Side-chain swaps in an antibody Fv designed against an archaeal LAGLIDADG domain protein

The target is a homing endonuclease LAGLIDADG domain-containing protein from Candidatus Pacearchaeota, or possibly one domain of it.

Target sequence: MKLKPSAKMKRRYLLIRGGKKDIENAILDYIGILGWANSSPYFVGQKGKEWILAVNRKELDRVKASFAVYPEKIEVIKVSGTLRGIK

Starting Fv, with the heavy and light chains each numbered sequentially: VH: EVQLVQSGAEVKKPGESLKISCKGSGYDLDNVYIGWVRQMPGKGLEWMGDITMEDLLITYSEKFKVQVTISADKSISTAYLQWSSLKASDTAMYYCARKRYEYIGGQYIYTVYWGQGTLVTVSS VL: DIVMTQTPLSLSVTPGQPASISCRSSQSLVNIFGKAYVHWYLQKPGQSPQLLIYKVSNRASGVPDRFSGSGSGTDFTLKISRVEAEDVGVYYCSQKLQGLQTFGQGTKVEIK

Predicted starting complex, target first:
Amino acid sequence: MKLKPSAKMKRRYLLIRGGKKDIENAILDYIGILGWANSSPYFVGQKGKEWILAVNRKELDRVKASFAVYPEKIEVIKVSGTLRGIK
Amino acid sequence: EVQLVQSGAEVKKPGESLKISCKGSGYDLDNVYIGWVRQMPGKGLEWMGDITMEDLLITYSEKFKVQVTISADKSISTAYLQWSSLKASDTAMYYCARKRYEYIGGQYIYTVYWGQGTLVTVSS
Amino acid sequence: DIVMTQTPLSLSVTPGQPASISCRSSQSLVNIFGKAYVHWYLQKPGQSPQLLIYKVSNRASGVPDRFSGSGSGTDFTLKISRVEAEDVGVYYCSQKLQGLQTFGQGTKVEIK
Repeated sequence: MKLKPSAKMKRRYLLIRGGKKDIENAILDYIGILGWANSSPYFVGQKGKEWILAVNRKELDRVKASFAVYPEKIEVIKVSGTLRGIK
Repeated sequence: EVQLVQSGAEVKKPGESLKISCKGSGYDLDNVYIGWVRQMPGKGLEWMGDITMEDLLITYSEKFKVQVTISADKSISTAYLQWSSLKASDTAMYYCARKRYEYIGGQYIYTVYWGQGTLVTVSS
Repeated sequence: DIVMTQTPLSLSVTPGQPASISCRSSQSLVNIFGKAYVHWYLQKPGQSPQLLIYKVSNRASGVPDRFSGSGSGTDFTLKISRVEAEDVGVYYCSQKLQGLQTFGQGTKVEIK
């Protein structure tokens, strides 16, 4: 049985200035474990002091909102549909 | 066990420089903030700024950003607060505080440990 | 900066009686997810501060259950259901938003 293209998770890549644990805690605290599972956050790597985070496209806005209201500063520098577009 | 040990009391004259320290032990530096807090004699607490020990990112209070420099040496788990030119109005107790948000067992936990304080006296 | 205003600034309490301390912020601290990062500290005489309550209502480790926190919007409250002699000191509320922290002025609690 082949999955339809619409069943595939599409990802967005965020370049983020902030602590790695703060990024994780922001997502968990504001959108919970279910929101974590739905957003499927994955740290791809680091670029200097910034983290590269991949998330489910459908949850991008909720993930960004969780960063915007977190007590420590989490700054989204760049968002791209491709890893290459992050740098 | 988490411990923060600050450098000893200082007696200085206006115009002199000073660097005080906050040495931590009993924890890793993962997602740890060291904040500096001023308490003038008989007054309340004033947040001066934070440094992340993992990433060395610094956030200053607007009031203090041009008055002090916050820095750290990760290799010895030590944060610093530094003045290039002290004023009499800098006379105060200075605390460091280790702050951490954790997600443990499905619970969001915030912990804060405080140093013993460093008394700085600036008088002519 | 967000200003945190405490009332009263001084409180004299008979042992065993309740105490209540109010903290008001200059803007709403409750975000779109219904969370606020308001914390309460106690500084006992001659000591460093210690965390009592974090995120409005969560007791820090080792803090007795006679301490409770509540609030929403701009108004936050610390309650002590029965004041004991060891509760003497100065209580501070604080908030943190976007990396910036502020403290209230402090409330001195004394025993009559």

All structures and effects on binding described here are a prediction model's presumably reasonable estimates, and none is measured.

The first round makes the swap F33Y in light CDR1, adding a hydroxyl to a phenylalanine that lies against target Y30, I31, A65, S66 and V69. Predicted affinity rises, and the variant becomes the template, the best design so far and the base for the next swap. The tyrosine has no steady target contact in this model. Light Y37 gains packing on target Y70, while light N31 loses its contacts with target Y30 and V69, and heavy L57 leaves target G18. The more polar ring may shift how the loop sits, but the contacts do not readily explain the gain.

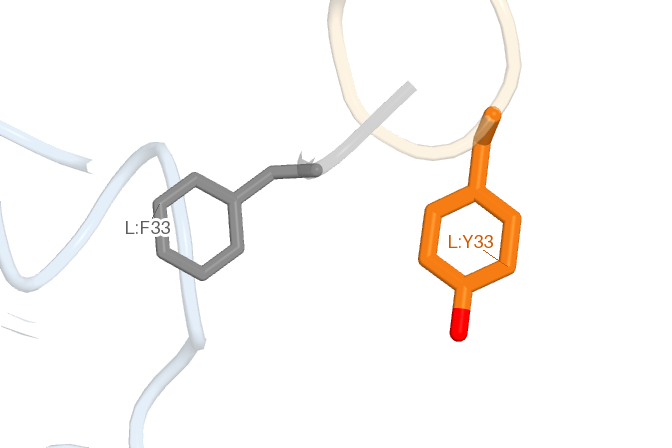
Light F33Y, with the old binder laid onto the new pose, the old side chain gray and the new one orange; target residues, blue in close-ups, are too distant to be drawn here. Dashes in these pictures mark polar contacts in a single prediction; a bond that most other predictions lack is treated as absent in the text.

Round two introduces G99K in light CDR3, where the glycine forms a backbone-to-backbone hydrogen bond with target P71. The result is a large predicted loss, and the glycine stays. The variant cannot be placed on the target with confidence. A likely reason is that such a close approach of two backbones leaves little room for a long side chain.

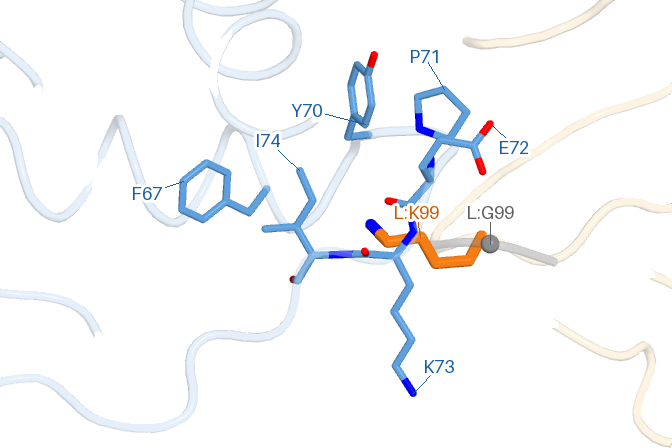
Light G99K, laid onto the earlier design's pose, with target F67, Y70, P71, E72, K73 and I74.

In the same loop, light K96 rests against target P71 and E72 and forms a salt bridge with the latter. Round three tests K96R, and predicted affinity falls. Arginine keeps both the packing and the salt bridge, but its neighbors rearrange: light Y37 and L97 lose their packing on target Y70 and V69, respectively, and light Q98 loses a backbone hydrogen bond to target Y70. Heavy L57 returns to target G18 and light N31 to target V69. The broader guanidinium group may preserve the charge pairing at the cost of the surrounding fit.

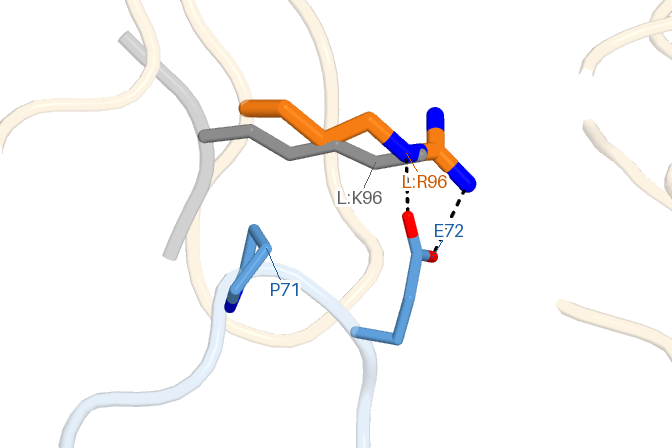
Light K96R beside target P71 and E72.

Round four makes light K96N, putting a short, neutral amide in place of the lysine that reaches target P71 and E72. This too gives a predicted loss, so the template keeps its lysine. No reliable binding geometry emerges, but asparagine cannot form a salt bridge and probably lacks the reach to reproduce the packing.

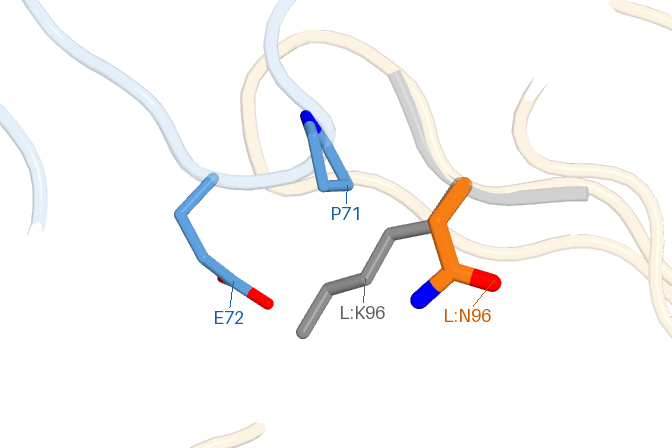
Light K96N with target P71 and E72.

Round five turns to light CDR1 with Y37L. The tyrosine hydrogen-bonds to target D29 and lies against target Y70 and P71. Predicted affinity falls sharply, and the swap is dropped. The modelled complex is too uncertain for its contacts to be read. Leucine is hydrophobic but has neither the flat ring nor the hydroxyl, so it presumably cannot link the target's helix at D29 to its loop at Y70 and P71.

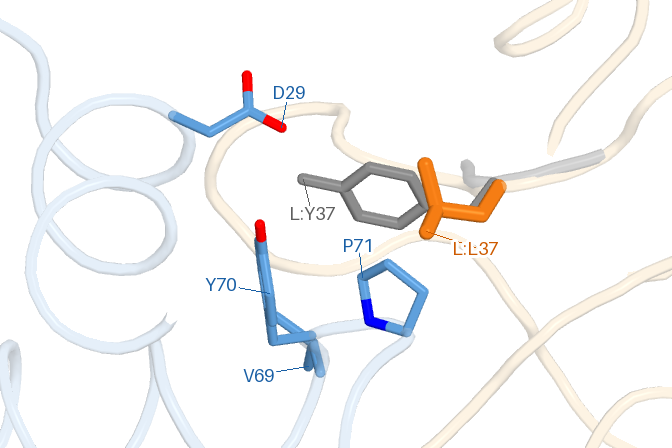
Light Y37L, laid onto the earlier design's pose, with target D29, V69, Y70 and P71.

In round six, light Y37T puts a small hydroxyl-bearing residue in place of the same tyrosine, between target D29, Y70 and P71. A predicted loss follows, and the template is unchanged. Threonine retains only the packing on target P71, while heavy L57 regains target G18. Its hydroxyl probably sits too close to the backbone to reach target D29. Why it costs less than leucine is unclear.

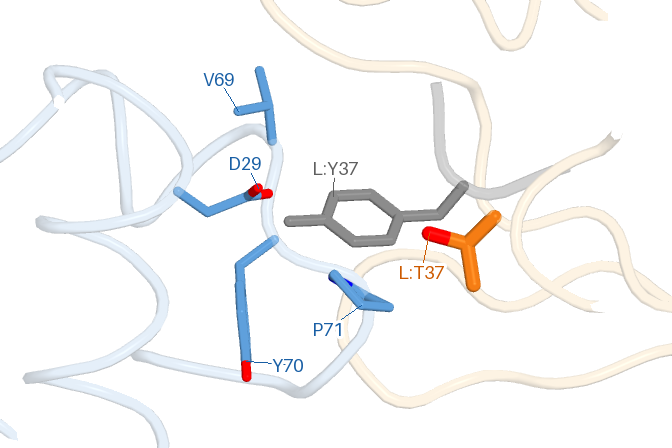
Light Y37T with target D29, V69, Y70 and P71.

Round seven makes I32L in light CDR1, where the isoleucine leans on target Y30. Predicted affinity is essentially unchanged, and the swap is not adopted. Leucine meets the same target ring, which suggests that this contact is indifferent to where the side chain branches.

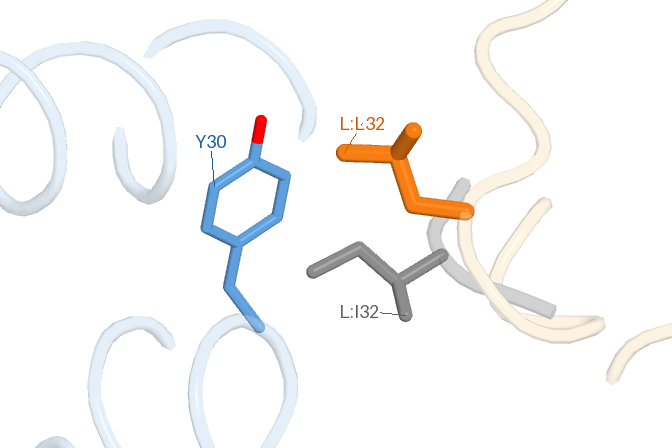
Light I32L next to target Y30.

Round eight replaces that isoleucine, still against target Y30, through light I32P. The outcome is a predicted gain, and the proline joins light Y33 in the template. Proline also packs against target Y30 and nothing changes elsewhere, so contacts alone do not account for the result. Because proline restricts the backbone as neither isoleucine nor leucine does, it may hold the loop in a shape suited to the target.

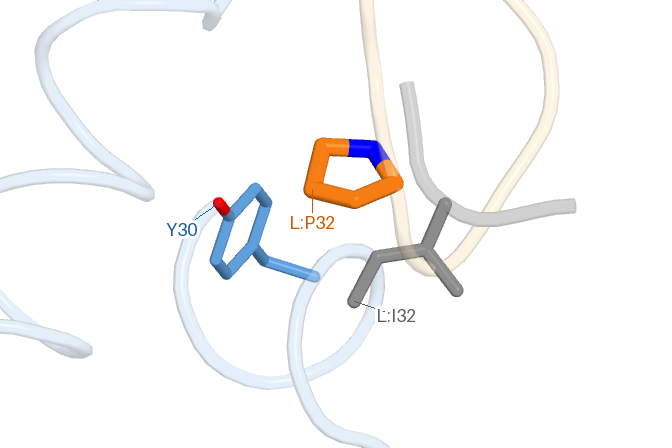
Light I32P next to target Y30.

Light L100, in CDR3, only grazes target P71, and round nine tests L100M. Predicted affinity stays about level, so leucine remains. Methionine is just as marginal a partner for target P71, and light Q98 loses its hydrogen bond to the backbone of target A68 at no evident cost. Neither side chain seems to contribute much directly from this position.

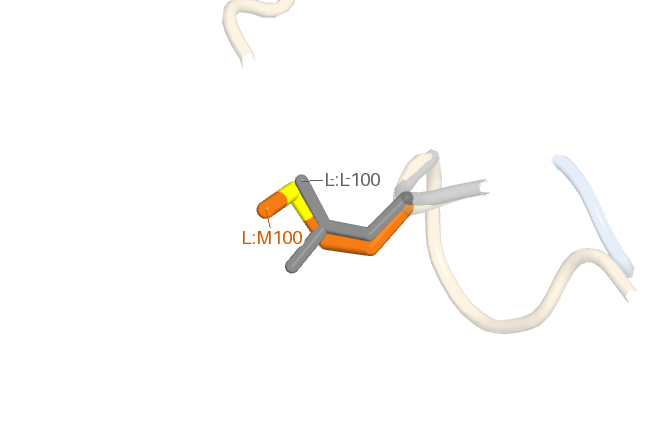
Light L100M, with no target residue near enough to be drawn.

Round ten reverses a charge in heavy CDR2 with D50K. The aspartate sits close to target E72, which is also negative. Predicted affinity falls, and the aspartate is retained. The lysine does form a salt bridge with target E72, and hydrogen bonds appear from the heavy Y101 backbone to target N25 and from light K35 to the target D29 backbone. However, light K96 loses its packing on target E72. The longer side chain may crowd a site that light K96 already serves, outweighing the better charge match.

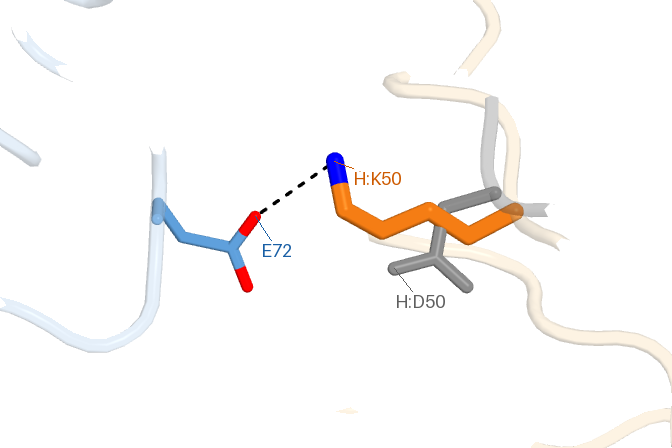
Heavy D50K with target E72.

In round eleven, light Y37E substitutes a carboxylate for the ring that bonds to target D29 and covers target Y70 and P71. The predicted loss is large, and the tyrosine stays. The model settles on no dependable arrangement of the complex. Removing the ring while bringing a negative charge toward target D29 is a plausible cause.

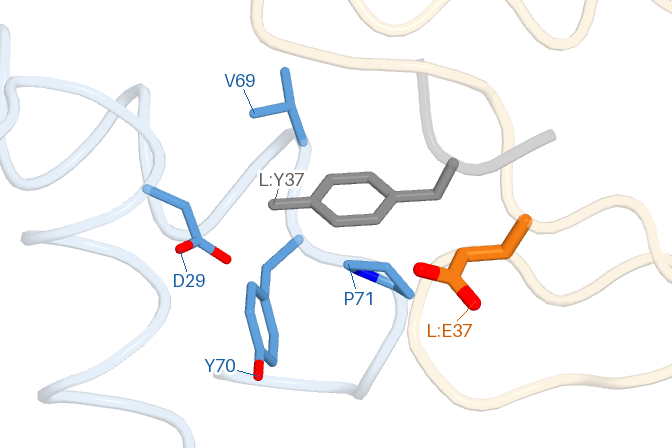
Light Y37E with target D29, V69, Y70 and P71.

Round twelve makes Y108L in heavy CDR3, where the template's tyrosine rests on target D29. Predicted affinity rises sharply, and the leucine is carried forward with the two light-chain swaps. It packs against both N25 and D29, about one turn apart on the target helix. The heavy Y101 backbone gains a hydrogen bond to target N25 and heavy Y33 gains packing on target D22, while light Q98 loses its bond to the target A68 backbone. The smaller side chain probably lets the heavy chain settle more closely along this helix.

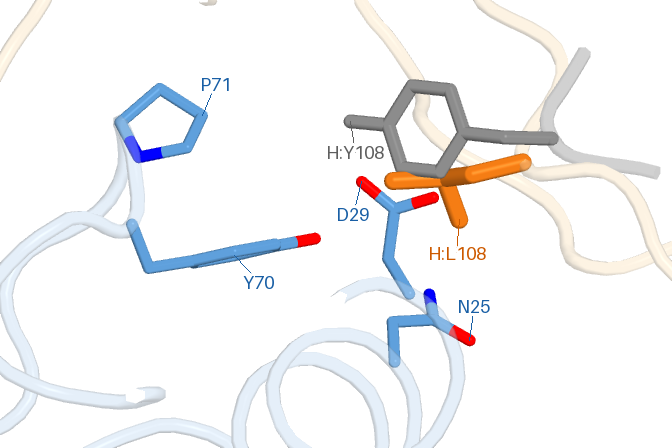
Heavy Y108L with target N25, D29, Y70 and P71.

Round thirteen applies light Y37E to the updated template, in which the tyrosine still contacts target D29, Y70 and P71. Again predicted affinity falls steeply, and the swap is set aside. This time the contacts can be read: the glutamate touches target P71 but places its charge near target D29, without the hydrogen bond or the Y70 packing. Light N31 also leaves target Y30. New contacts from heavy Y103 to target D29 and from light Q98 to the target A68 backbone apparently cannot offset the missing ring and the likely repulsion.

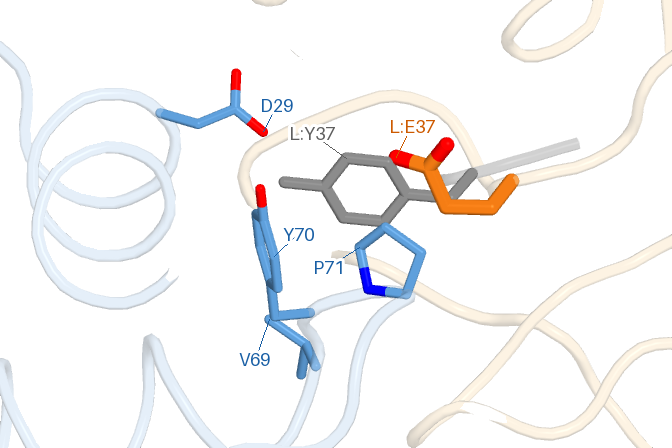
Light Y37E in the updated template, with target D29, V69, Y70 and P71.

Round fourteen tests light K96R on this template, where the lysine packs against target P71 and E72 and pairs with the E72 charge. The result is a predicted loss, and lysine is kept. Arginine reproduces those contacts, and light Q98 even gains packing on target A68 and a hydrogen bond to its backbone. The contacts therefore offer no explanation here. Together with the asparagine result, the outcome suggests that the site prefers lysine's slender shape as well as its charge.

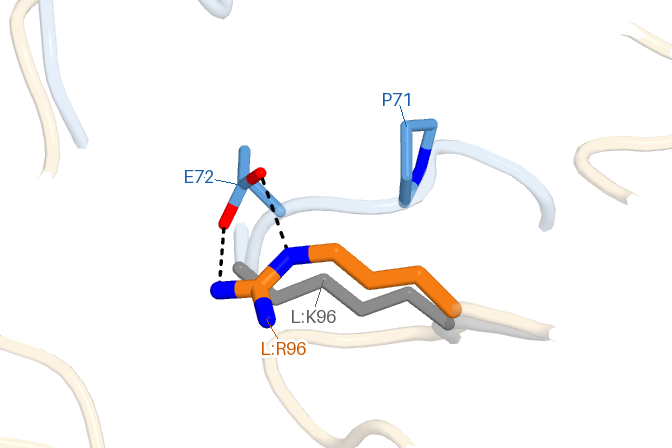
Light K96R in the updated template, with target P71 and E72.

In round fifteen, heavy D50Y exchanges the aspartate near target E72 for a neutral aromatic residue. A large predicted loss results, leaving the template as it is. The tyrosine hydrogen-bonds to target E72 and no other contact is lost, so the cause is not visible in the contacts. Both lysine and tyrosine are larger than aspartate, which may mean that space matters more than charge at this position.

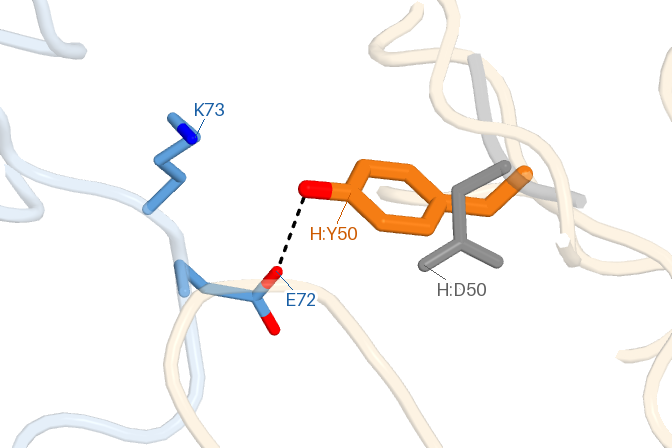
Heavy D50Y with target E72 and K73.

Round sixteen makes K35H in light CDR1, at a lysine that now only brushes target D29. There is no appreciable change in predicted affinity, and the swap is not taken up. Histidine hydrogen-bonds to the target D29 backbone and lies against target Y30. These contacts may simply balance the removal of a positive charge near an acidic residue.

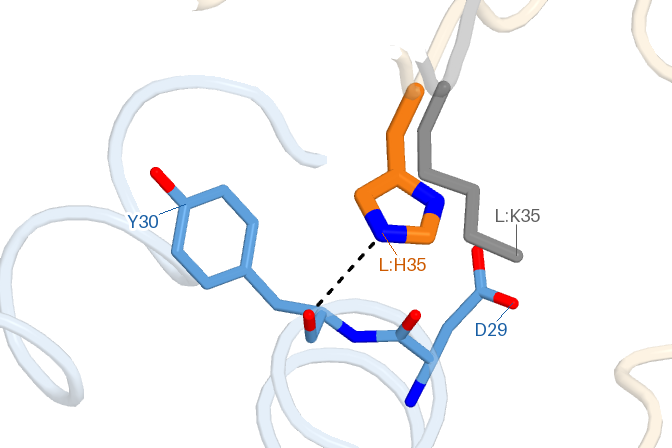
Light K35H with target D29 and Y30.

Round seventeen tests light Y37I, placing a branched aliphatic residue where the tyrosine spans target D29, Y70 and P71. Predicted affinity falls by a wide margin, and the tyrosine is retained. Of those partners isoleucine keeps only P71, although heavy Y103 gains packing on target D29 and light Q98 on target A68. Like the other replacements here, it appears unable to supply both a broad ring surface and a far-reaching hydrogen bond donor.

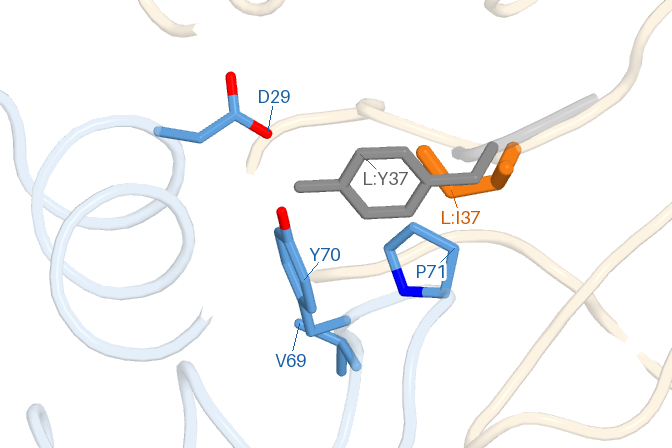
Light Y37I with target D29, V69, Y70 and P71.

The best design overall is the round twelve variant, which combines light F33Y, light I32P and heavy Y108L for a large predicted gain over the start.

Its sequence: VH: EVQLVQSGAEVKKPGESLKISCKGSGYDLDNVYIGWVRQMPGKGLEWMGDITMEDLLITYSEKFKVQVTISADKSISTAYLQWSSLKASDTAMYYCARKRYEYIGGQLIYTVYWGQGTLVTVSS VL: DIVMTQTPLSLSVTPGQPASISCRSSQSLVNPYGKAYVHWYLQKPGQSPQLLIYKVSNRASGVPDRFSGSGSGTDFTLKISRVEAEDVGVYYCSQKLQGLQTFGQGTKVEIK

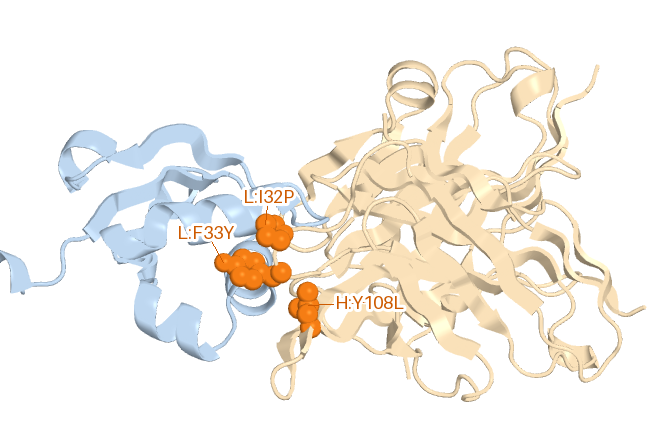
The whole final complex, with the target pale blue, the binder pale orange, and the side chains from light F33Y, light I32P and heavy Y108L as orange spheres.

The predictions favor a binder that engages both the target's helical stretch from K21 to Y30 and its loop from Y70 to E72. Tyrosine at light 37 links the two and outperforms every replacement tried. Along the target loop, the preferred residues are lysine at light 96, paired with target E72, and glycine at light 99, which joins light Q98 in backbone hydrogen bonding. Along the helix, a compact leucine is favored over tyrosine at heavy 108. Heavy Y33, Y101 and Y103 and the salt bridge from light K55 to target D29 also support the modelled interface, though no swap tests them. Light CDR1 fares better with proline at 32 and tyrosine at 33, whereas the swaps at light 35 and 100 make little difference.

The predictions disfavor aliphatic, small or acidic residues at light 37, arginine or asparagine at light 96, and a long side chain such as lysine at light 99. They also disfavor enlarging heavy D50 to lysine or tyrosine, even though each makes an attractive contact with target E72.